Q: The target is a chemoreceptor zinc-binding domain-containing protein from the Bacteroidota/Chlorobiota group, possibly just one domain of it: MVTKEAIDAALSAHAQWKKRLQDAATNGQSDFEVEIVKKDNECQFGKWLSSLSQEEKNSEDYQKIKTVHAEFHTIAGEILKLAISGQKTDAMKMLEFGGQYGVSTGKLVLALNSWKSKL

The starting design is a 94-residue minibinder: QQQEQEDSNITIMLLAMMLMDFMQDYKNARKQGKSKEYLREVASKQLEFLAQLLDQLYENAKRKGDDEDDKEELKIVEKLMKLFRDLAIEINSQ

The two are predicted to dock like this:
Amino acid sequence: MVTKEAIDAALSAHAQWKKRLQDAATNGQSDFEVEIVKKDNECQFGKWLSSLSQEEKNSEDYQKIKTVHAEFHTIAGEILKLAISGQKTDAMKMLEFGGQYGVSTGKLVLALNSWKSKL
Amino acid sequence: QQQEQEDSNITIMLLAMMLMDFMQDYKNARKQGKSKEYLREVASKQLEFLAQLLDQLYENAKRKGDDEDDKEELKIVEKLMKLFRDLAIEINSQ
């Protein structure tokens, strides 16, 4: 069942990734694993999305969220991979102004808030 | 309850953090020698998303009641809209 509380939890959880990725790029290491981070179905929100009914999954809001959420995890996983493989400059470019991280976050937050407003 | 109030304010807090991060990232890019023309081009999508989010939050805040918390929420959103407008003017200026 789609609830405002589940969406707020997603907003809070995904907001933490900028600092995590910046720290990973700065330190060249992280406790997070690329193969897990890049998947959209390993986080709590992704598991919650998978648990929704087929009717809920047919909605335009769900389909938009599924798309932008997967894009966010793809971008986050790529930044993490670059950070821990010694490609600090490339990781930082994705986090910089106008980089892919900010675009993917903007899409996700906007879509989540739009969905919440209809509940 | 306090939990309900915190949940209702999360998106506003995230927008404020996103705007502050965006402003800082812009300043850093300018210090690195990036031109305003380049930065306008690469930031256009993020600016669109921030504008749409602000519009959504503004409309939501206007629909709420007239108690002090609702009025304060609207004032916060209006301040964030002004901050966003000032940033958009800066990026688009010569």

Where do they meet?

A: The binder's first two helices lie across a mostly helical target surface, running from Asp8, Leu11 and Lys18 to the stretch between Gly102 and Lys116, with a loop carrying Phe97 at one end. All structures and binding effects here are computed, and only experiments could confirm them. Each design is compared with the reference, the best binder so far.

Q: Binder Leu14 touches target Leu11, while binder Asp25 forms a salt bridge with target Lys18 and meets Phe97. Is L14F with D25N predicted to be beneficial, detrimental or neutral?

A: Strongly detrimental. The binder no longer settles reliably on the target. Asparagine gives up the charge that complements Lys18, and phenylalanine may be too large; either could be responsible.

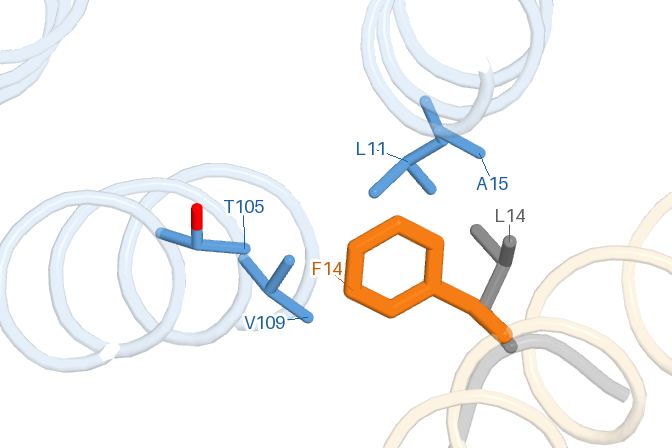
L14F near target Leu11, Ala15, Thr105 and Val109, with the old side chain gray, the new one orange and target residues blue. Here and below, any dashes link polar atoms that lie close in one sampled model; the discussion ignores those that don't recur across predictions.

Q: Binder Met18 rests on target Val109, and binder Gln46 on target Gly102. Assume M18W and Q46Y are introduced. Is binding predicted to drop?

A: Yes, it is predicted to drop, and the placement becomes uncertain. Two flexible side chains become bulky rings, which may not fit between closely spaced helices.

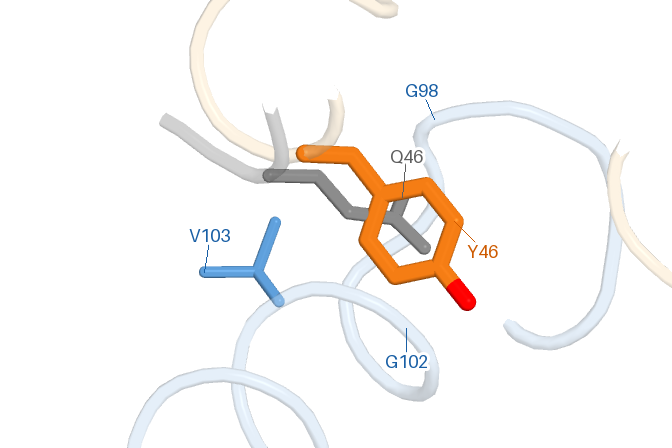
Q46Y beside target Gly98, Gly102 and Val103.

Q: Binder Gln46 meets target Gly102, and binder Leu57 only grazes target Asn113. Is Q46V with L57F a neutral change?

A: No, it is predicted to be very detrimental, with no dependable binding arrangement. Valine is shorter than glutamine and less favorable in a helix, though the added bulk at 57 could also matter.

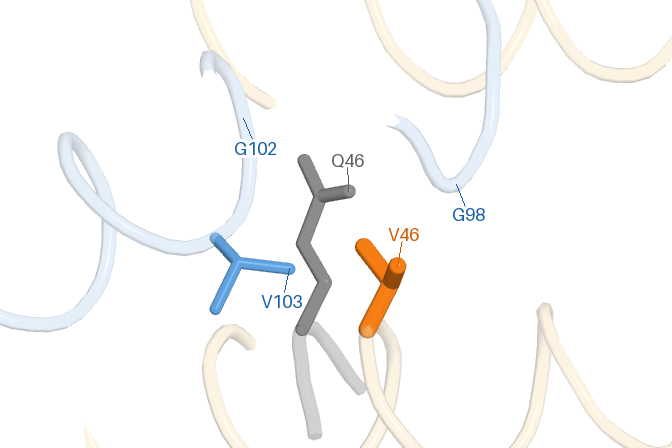
Q46V beside target Gly98, Gly102 and Val103.

Q: Binder Asp21 pairs with target Lys18, and binder Leu53 leans on target Asn113. Would you classify D21W with L53W as affinity-enhancing, affinity-reducing or neutral?

A: Sharply affinity-reducing in the prediction, which leaves the complex poorly defined. Losing a salt bridge while making room for two tryptophans is probably too much to ask.

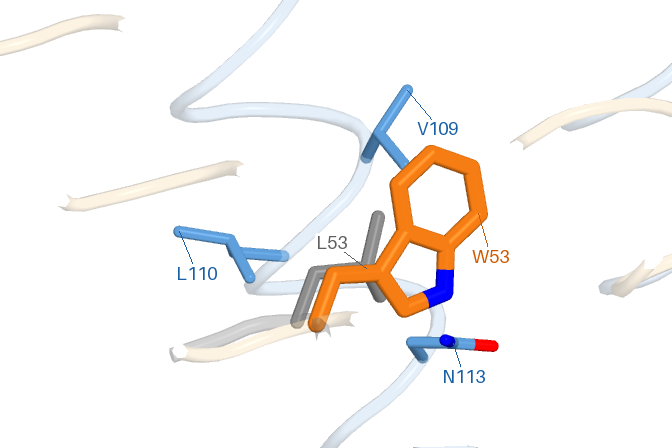
L53W near target Val109, Leu110 and Asn113.

Q: Binder Tyr26 and Leu39 both contact target Phe97. Claim: Y26L with L39E binds better than the reference. Agree or disagree?

A: Disagree; it is predicted to bind far worse, without a clear position. Shrinking one neighbor of Phe97 and charging another plausibly spoils the nonpolar surroundings that suit its ring.

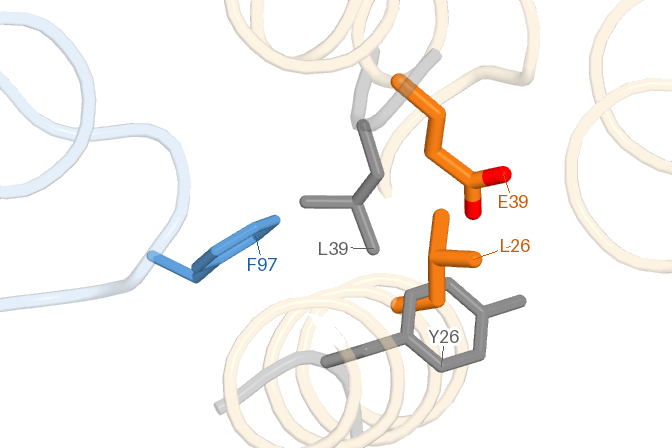
L39E and Y26L around target Phe97.

Q: Binder Gln52 lies against target Leu110, and binder Leu53 against target Asn113. Would you expect Q52K with L53E to loosen the hold?

A: Yes, the predicted hold loosens greatly, and no trustworthy arrangement emerges. Both mutations put charges near the target's hydrophobic Val109 and Leu110, where shedding water is likely to be costly.

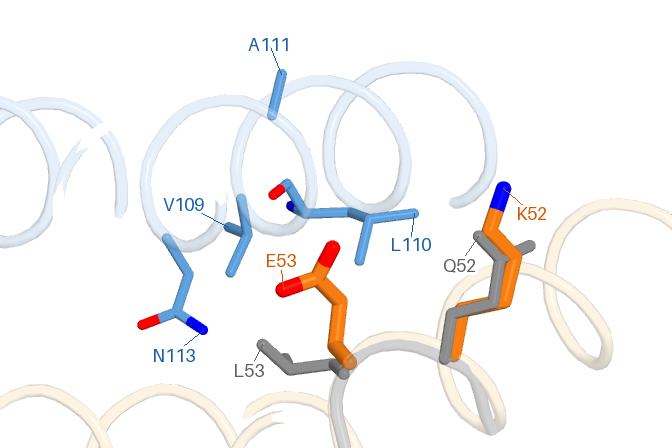
L53E and Q52K, overlaid on the earlier design's pose, near target Val109, Leu110, Ala111 and Asn113.

Q: Binder Gln46 touches target Gly102, and binder Phe49 covers target Gly106, Lys107 and Leu110. Which label fits Q46L with F49E: beneficial, detrimental or neutral?

A: Highly detrimental, as modelled, and the docking is unresolved. Glutamate might seem a partner for Lys107, but this patch probably needs nonpolar cover. Q46L may share the blame.

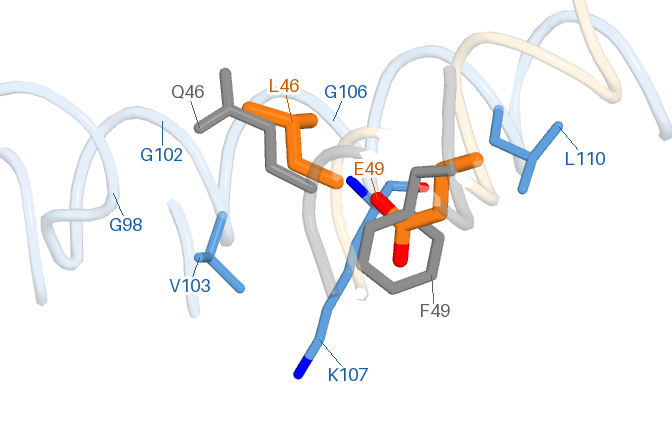
F49E and Q46L near target Gly102, Val103, Gly106, Lys107 and Leu110.

Q: Binder Thr11 hydrogen-bonds to target Asn113 and Lys116, and binder Asp21 pairs with target Lys18. With T11W and D21Y, is binding predicted to drop?

A: Yes, steeply, and where the binder sits becomes unclear. Large rings replace a small hydroxyl-bearing side chain and a negative charge, probably sacrificing polar contacts while crowding the interface.

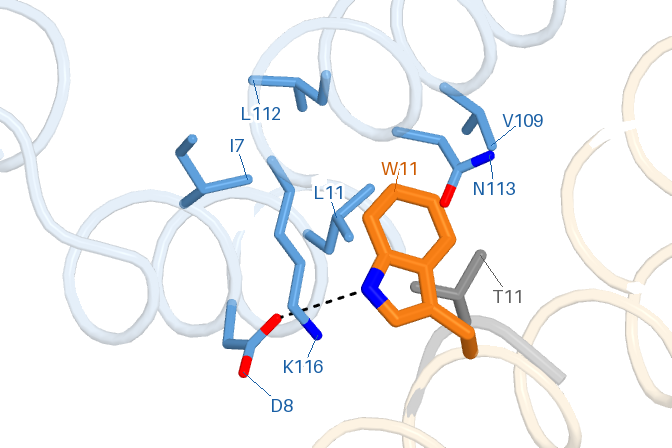
T11W among target Asp8, Leu11, Val109, Asn113 and Lys116.

Q: Binder Gln52 contacts target Leu110, and binder Ile91, on the third helix, brushes target Phe97. Is Q52E with I91S neutral for binding?

A: No, it is predicted to be detrimental, with an unreliable placement. A charge beside Leu110 may be unwelcome, and serine may remove nonpolar support near Phe97.

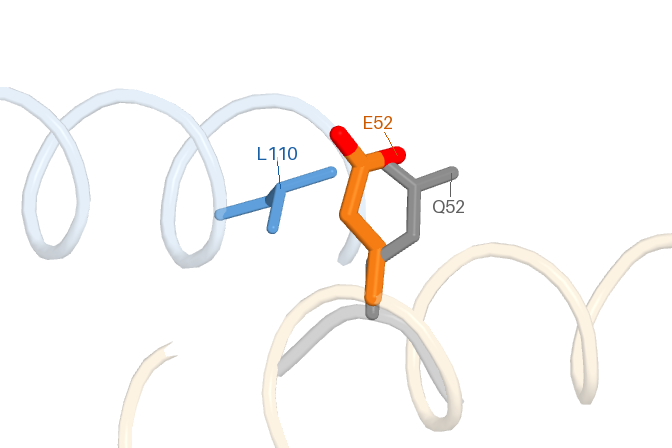
Q52E beside target Leu110.

Q: Binder Val42 sits against target Gly98, and binder Gln56 hydrogen-bonds to target Asn113. How would you classify the affinity of V42K with Q56N?

A: About neutral in the prediction, so neither is kept. Lys42 still meets Gly98 and adds a salt bridge to target Glu96, while the shorter Asn56 loses the hydrogen bond. Gain and loss may cancel.

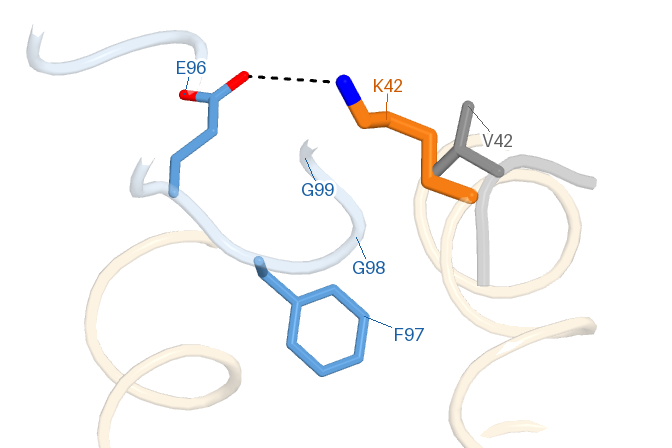
V42K near target Glu96, Phe97, Gly98 and Gly99.

Q: Binder Arg63 has no steady contact with the target. Claim: R63A makes a better binder. Do you agree?

A: Disagree; predicted binding is about equal, and the reference stays. Ala63 makes no lasting contact either, which probably explains it. Elsewhere, binder Asp7 picks up target Lys4 and a backbone hydrogen bond with Lys116, to no evident benefit.

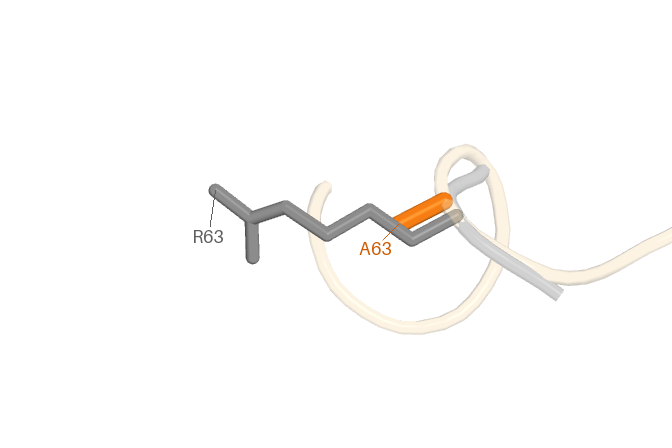
R63A, with no target residue close enough to be drawn.

Q: Binder Ala43 presses against target Phe97. Would you expect A43G to loosen the hold?

A: No, the predicted hold tightens greatly, and this design becomes the reference. Gly43 only skims Phe97 and Gly98, so its own contacts don't explain the gain. Glycine usually destabilizes a helix, but removing the methyl group may let the target's loop seat more comfortably.

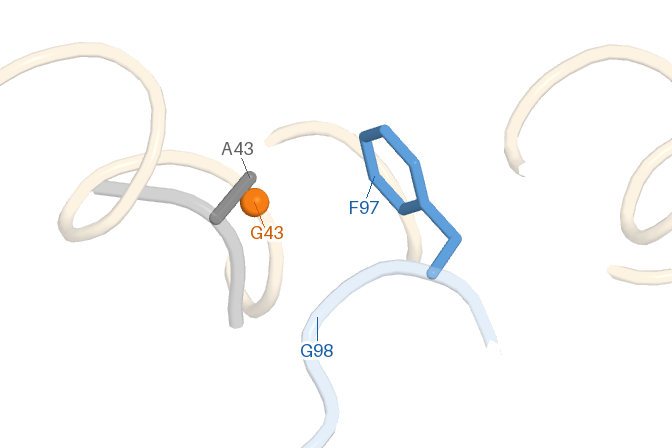
A43G beside target Phe97 and Gly98.

Q: Binder Ile10 touches target Asp8. Binder Gln56 now meets target Leu110 and Ser114 as well as hydrogen-bonding to Asn113. Is I10R with Q56W beneficial, detrimental or neutral?

A: Very detrimental, by the prediction. Arg10 forms a salt bridge with Asp8, but Trp56 trades glutamine's contacts for target Ser117, and binder Thr11 loses its packing against Asn113. The disruption around Asn113 may outweigh the new charge pair.

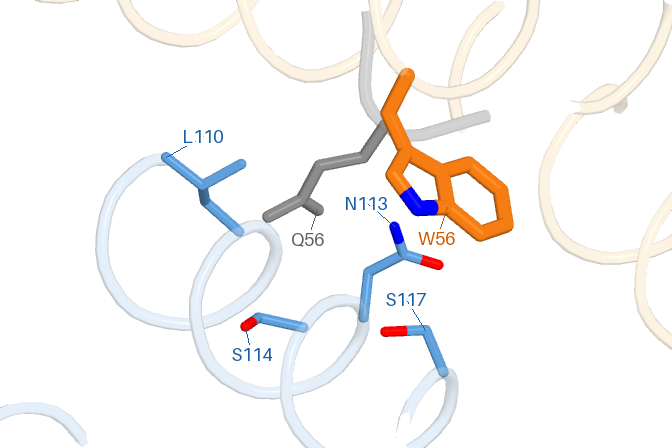
Q56W near target Leu110, Asn113, Ser114 and Ser117.

Q: Binder Leu14 contacts target Leu11, and binder Gln46 contacts target Gly102. Suppose L14G and Q46N go in. Is binding predicted to fall?

A: Yes, a long way. Asn46 hydrogen-bonds to the Gly102 backbone, but Gly14 loses touch with the target, and binder Thr11 and Leu53 stop packing against Asn113. With phenylalanine also in a losing pair, position 14 may need something leucine-sized.

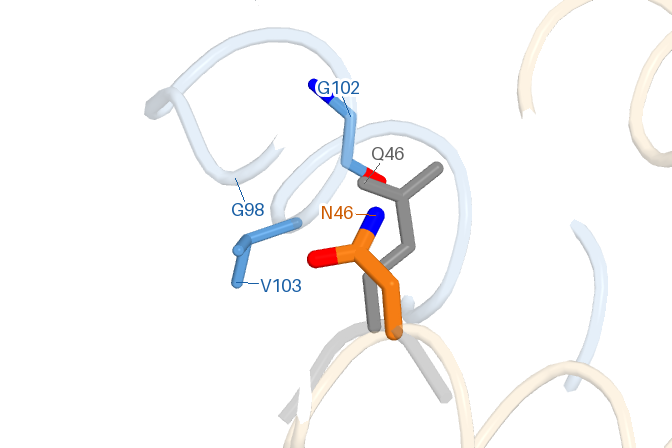
Q46N beside target Gly98, Gly102 and Val103.

Q: Binder Phe22 rests against target Phe97, and binder Gln46 against target Gly102. Is F22Q with Q46F a neutral change?

A: No, the predicted loss is large. Both new residues keep the same partners, but binder Val42 loses contact with Phe97. Polar glutamine may be a poor neighbor for that ring, or Phe46 may wedge the surfaces apart.

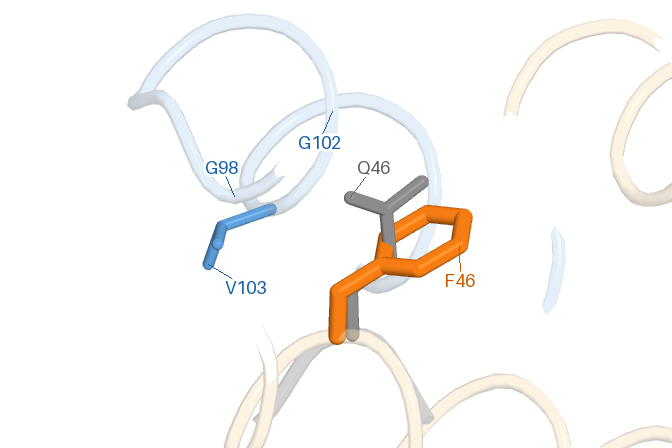
Q46F beside target Gly98, Gly102 and Val103.

Q: Binder Gln46 meets target Gly102, and binder Gln56 engages target Leu110, Asn113 and Ser114. Classify Q46N with Q56N: affinity-enhancing, affinity-reducing or neutral?

A: Predicted to be affinity-reducing. Asn46 touches Gly102 and Val103 and hydrogen-bonds to the latter's backbone, but Asn56 hardly reaches the target, and binder Leu53 loses target Val109. Glutamine's length may matter, though Q56N was tolerated alongside V42K.

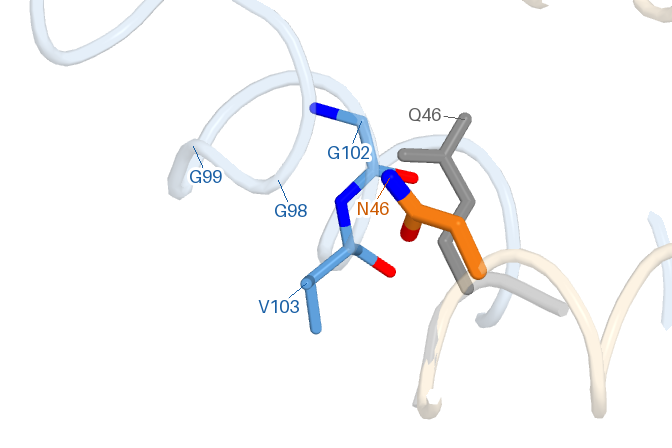
Q46N near target Gly98, Gly99, Gly102 and Val103.

Q: Binder Phe22 contacts target Phe97, while binder Leu87 has no steady target contact. Claim: F22L with L87F binds better. Agree or disagree?

A: Agree, it is predicted to bind better, and both mutations join the reference. Leu22 keeps the Phe97 contact, and Phe87 now reaches it from the third helix. Binder Gln46 also gains target Val103 and a hydrogen bond to the Gly98 backbone. The smaller leucine may make room for the new ring, though their effects can't be separated.

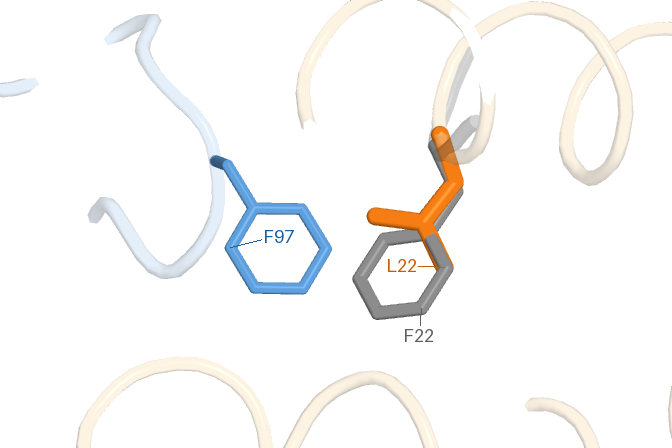
F22L beside target Phe97.

Q: Binder Asp25 pairs with target Lys18 and touches Phe97; binder Phe49 covers target Gly106, Lys107 and Leu110. Would you expect D25E with F49L to loosen the hold?

A: No, it is predicted to tighten, and both are carried forward. Glu25 keeps aspartate's partners, while Leu49 trades Leu110 for Val103, which binder Gln46 releases. Binder Met18 gains target Thr105, and binder Asp21 regains its salt bridge with Lys18. Unlike D25N and F49E, these mutations preserve the chemistry at each position, perhaps with a better fit.

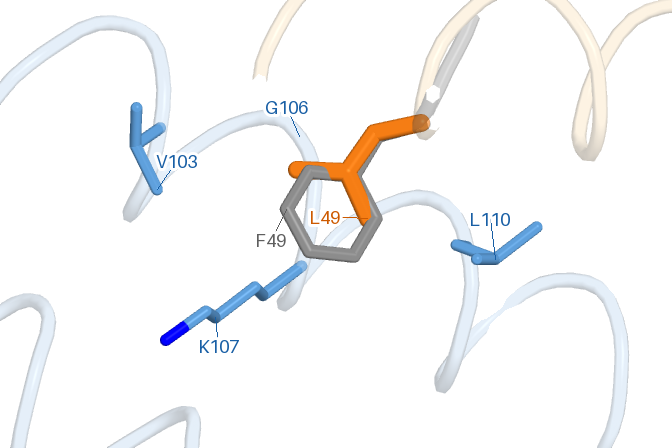
F49L near target Val103, Gly106, Lys107 and Leu110.

Q: Binder Glu4 and Gln5 make no lasting target contact. Which label suits E4H with Q5D: beneficial, detrimental or neutral?

A: Roughly neutral, as predicted, so the reference stands. Neither new residue engages the target, which probably explains it, although binder Met18 loses its contact with target Thr105.

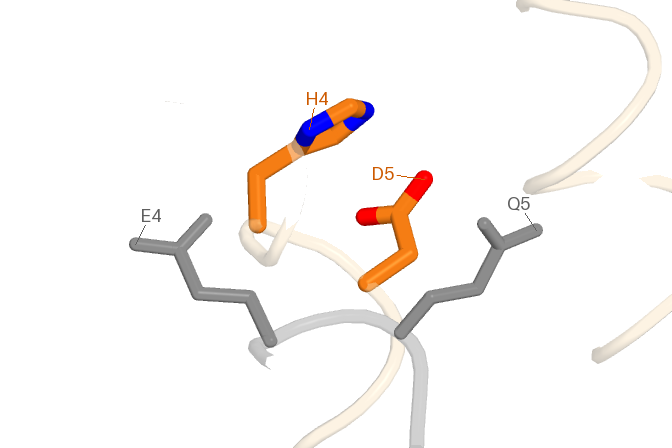
E4H and Q5D, with no target residue near enough to be drawn.

Q: Which design is best overall?

A: The one carrying F22L, D25E, A43G, F49L and L87F. It is predicted to bind far better than the start, with a confidently modelled interface. Its sequence is: QQQEQEDSNITIMLLAMMLMDLMQEYKNARKQGKSKEYLREVGSKQLELLAQLLDQLYENAKRKGDDEDDKEELKIVEKLMKLFRDFAIEINSQ

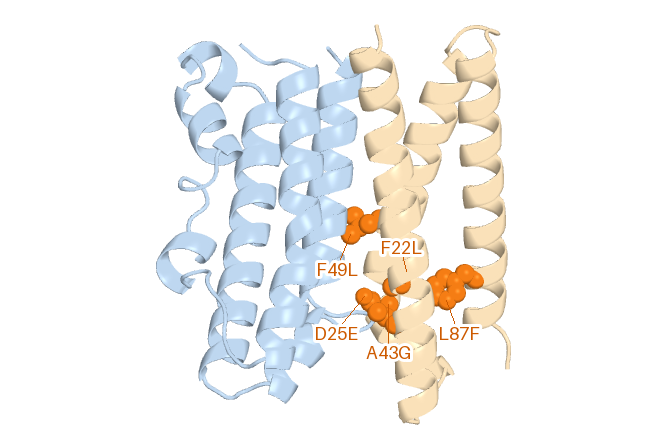
The final complex, with the target pale blue, the binder pale orange and side chains that differ from the start shown as orange spheres.

Q: What does this target want from a binder?

A: The predictions favor a roomy, mostly nonpolar pocket for target Phe97, formed by binder Leu22, Tyr26, Leu39, Val42, Phe87 and Ile91, with glycine at 43. They favor acidic residues at binder 21 and 25, facing target Lys18, and medium-sized hydrophobic ones at 14, 18, 49 and 53, covering target Leu11 and the helix from Val103 to Leu110.

Binder Thr11 and Gln56 supply hydrogen bonds to target Lys116 and Asn113. Gln46, which hydrogen-bonds to the target's Gly98 backbone, looks worth keeping, since every design replacing it fares worse.

The predictions argue against large rings at binder 11, 14, 18, 21, 46, 53 or 56, and against charges at 39, 49, 52 or 53, although all that evidence comes from paired mutations. A new salt bridge is no guarantee of better predicted binding, and the changes at 4, 5 and 63, away from the target, make little difference.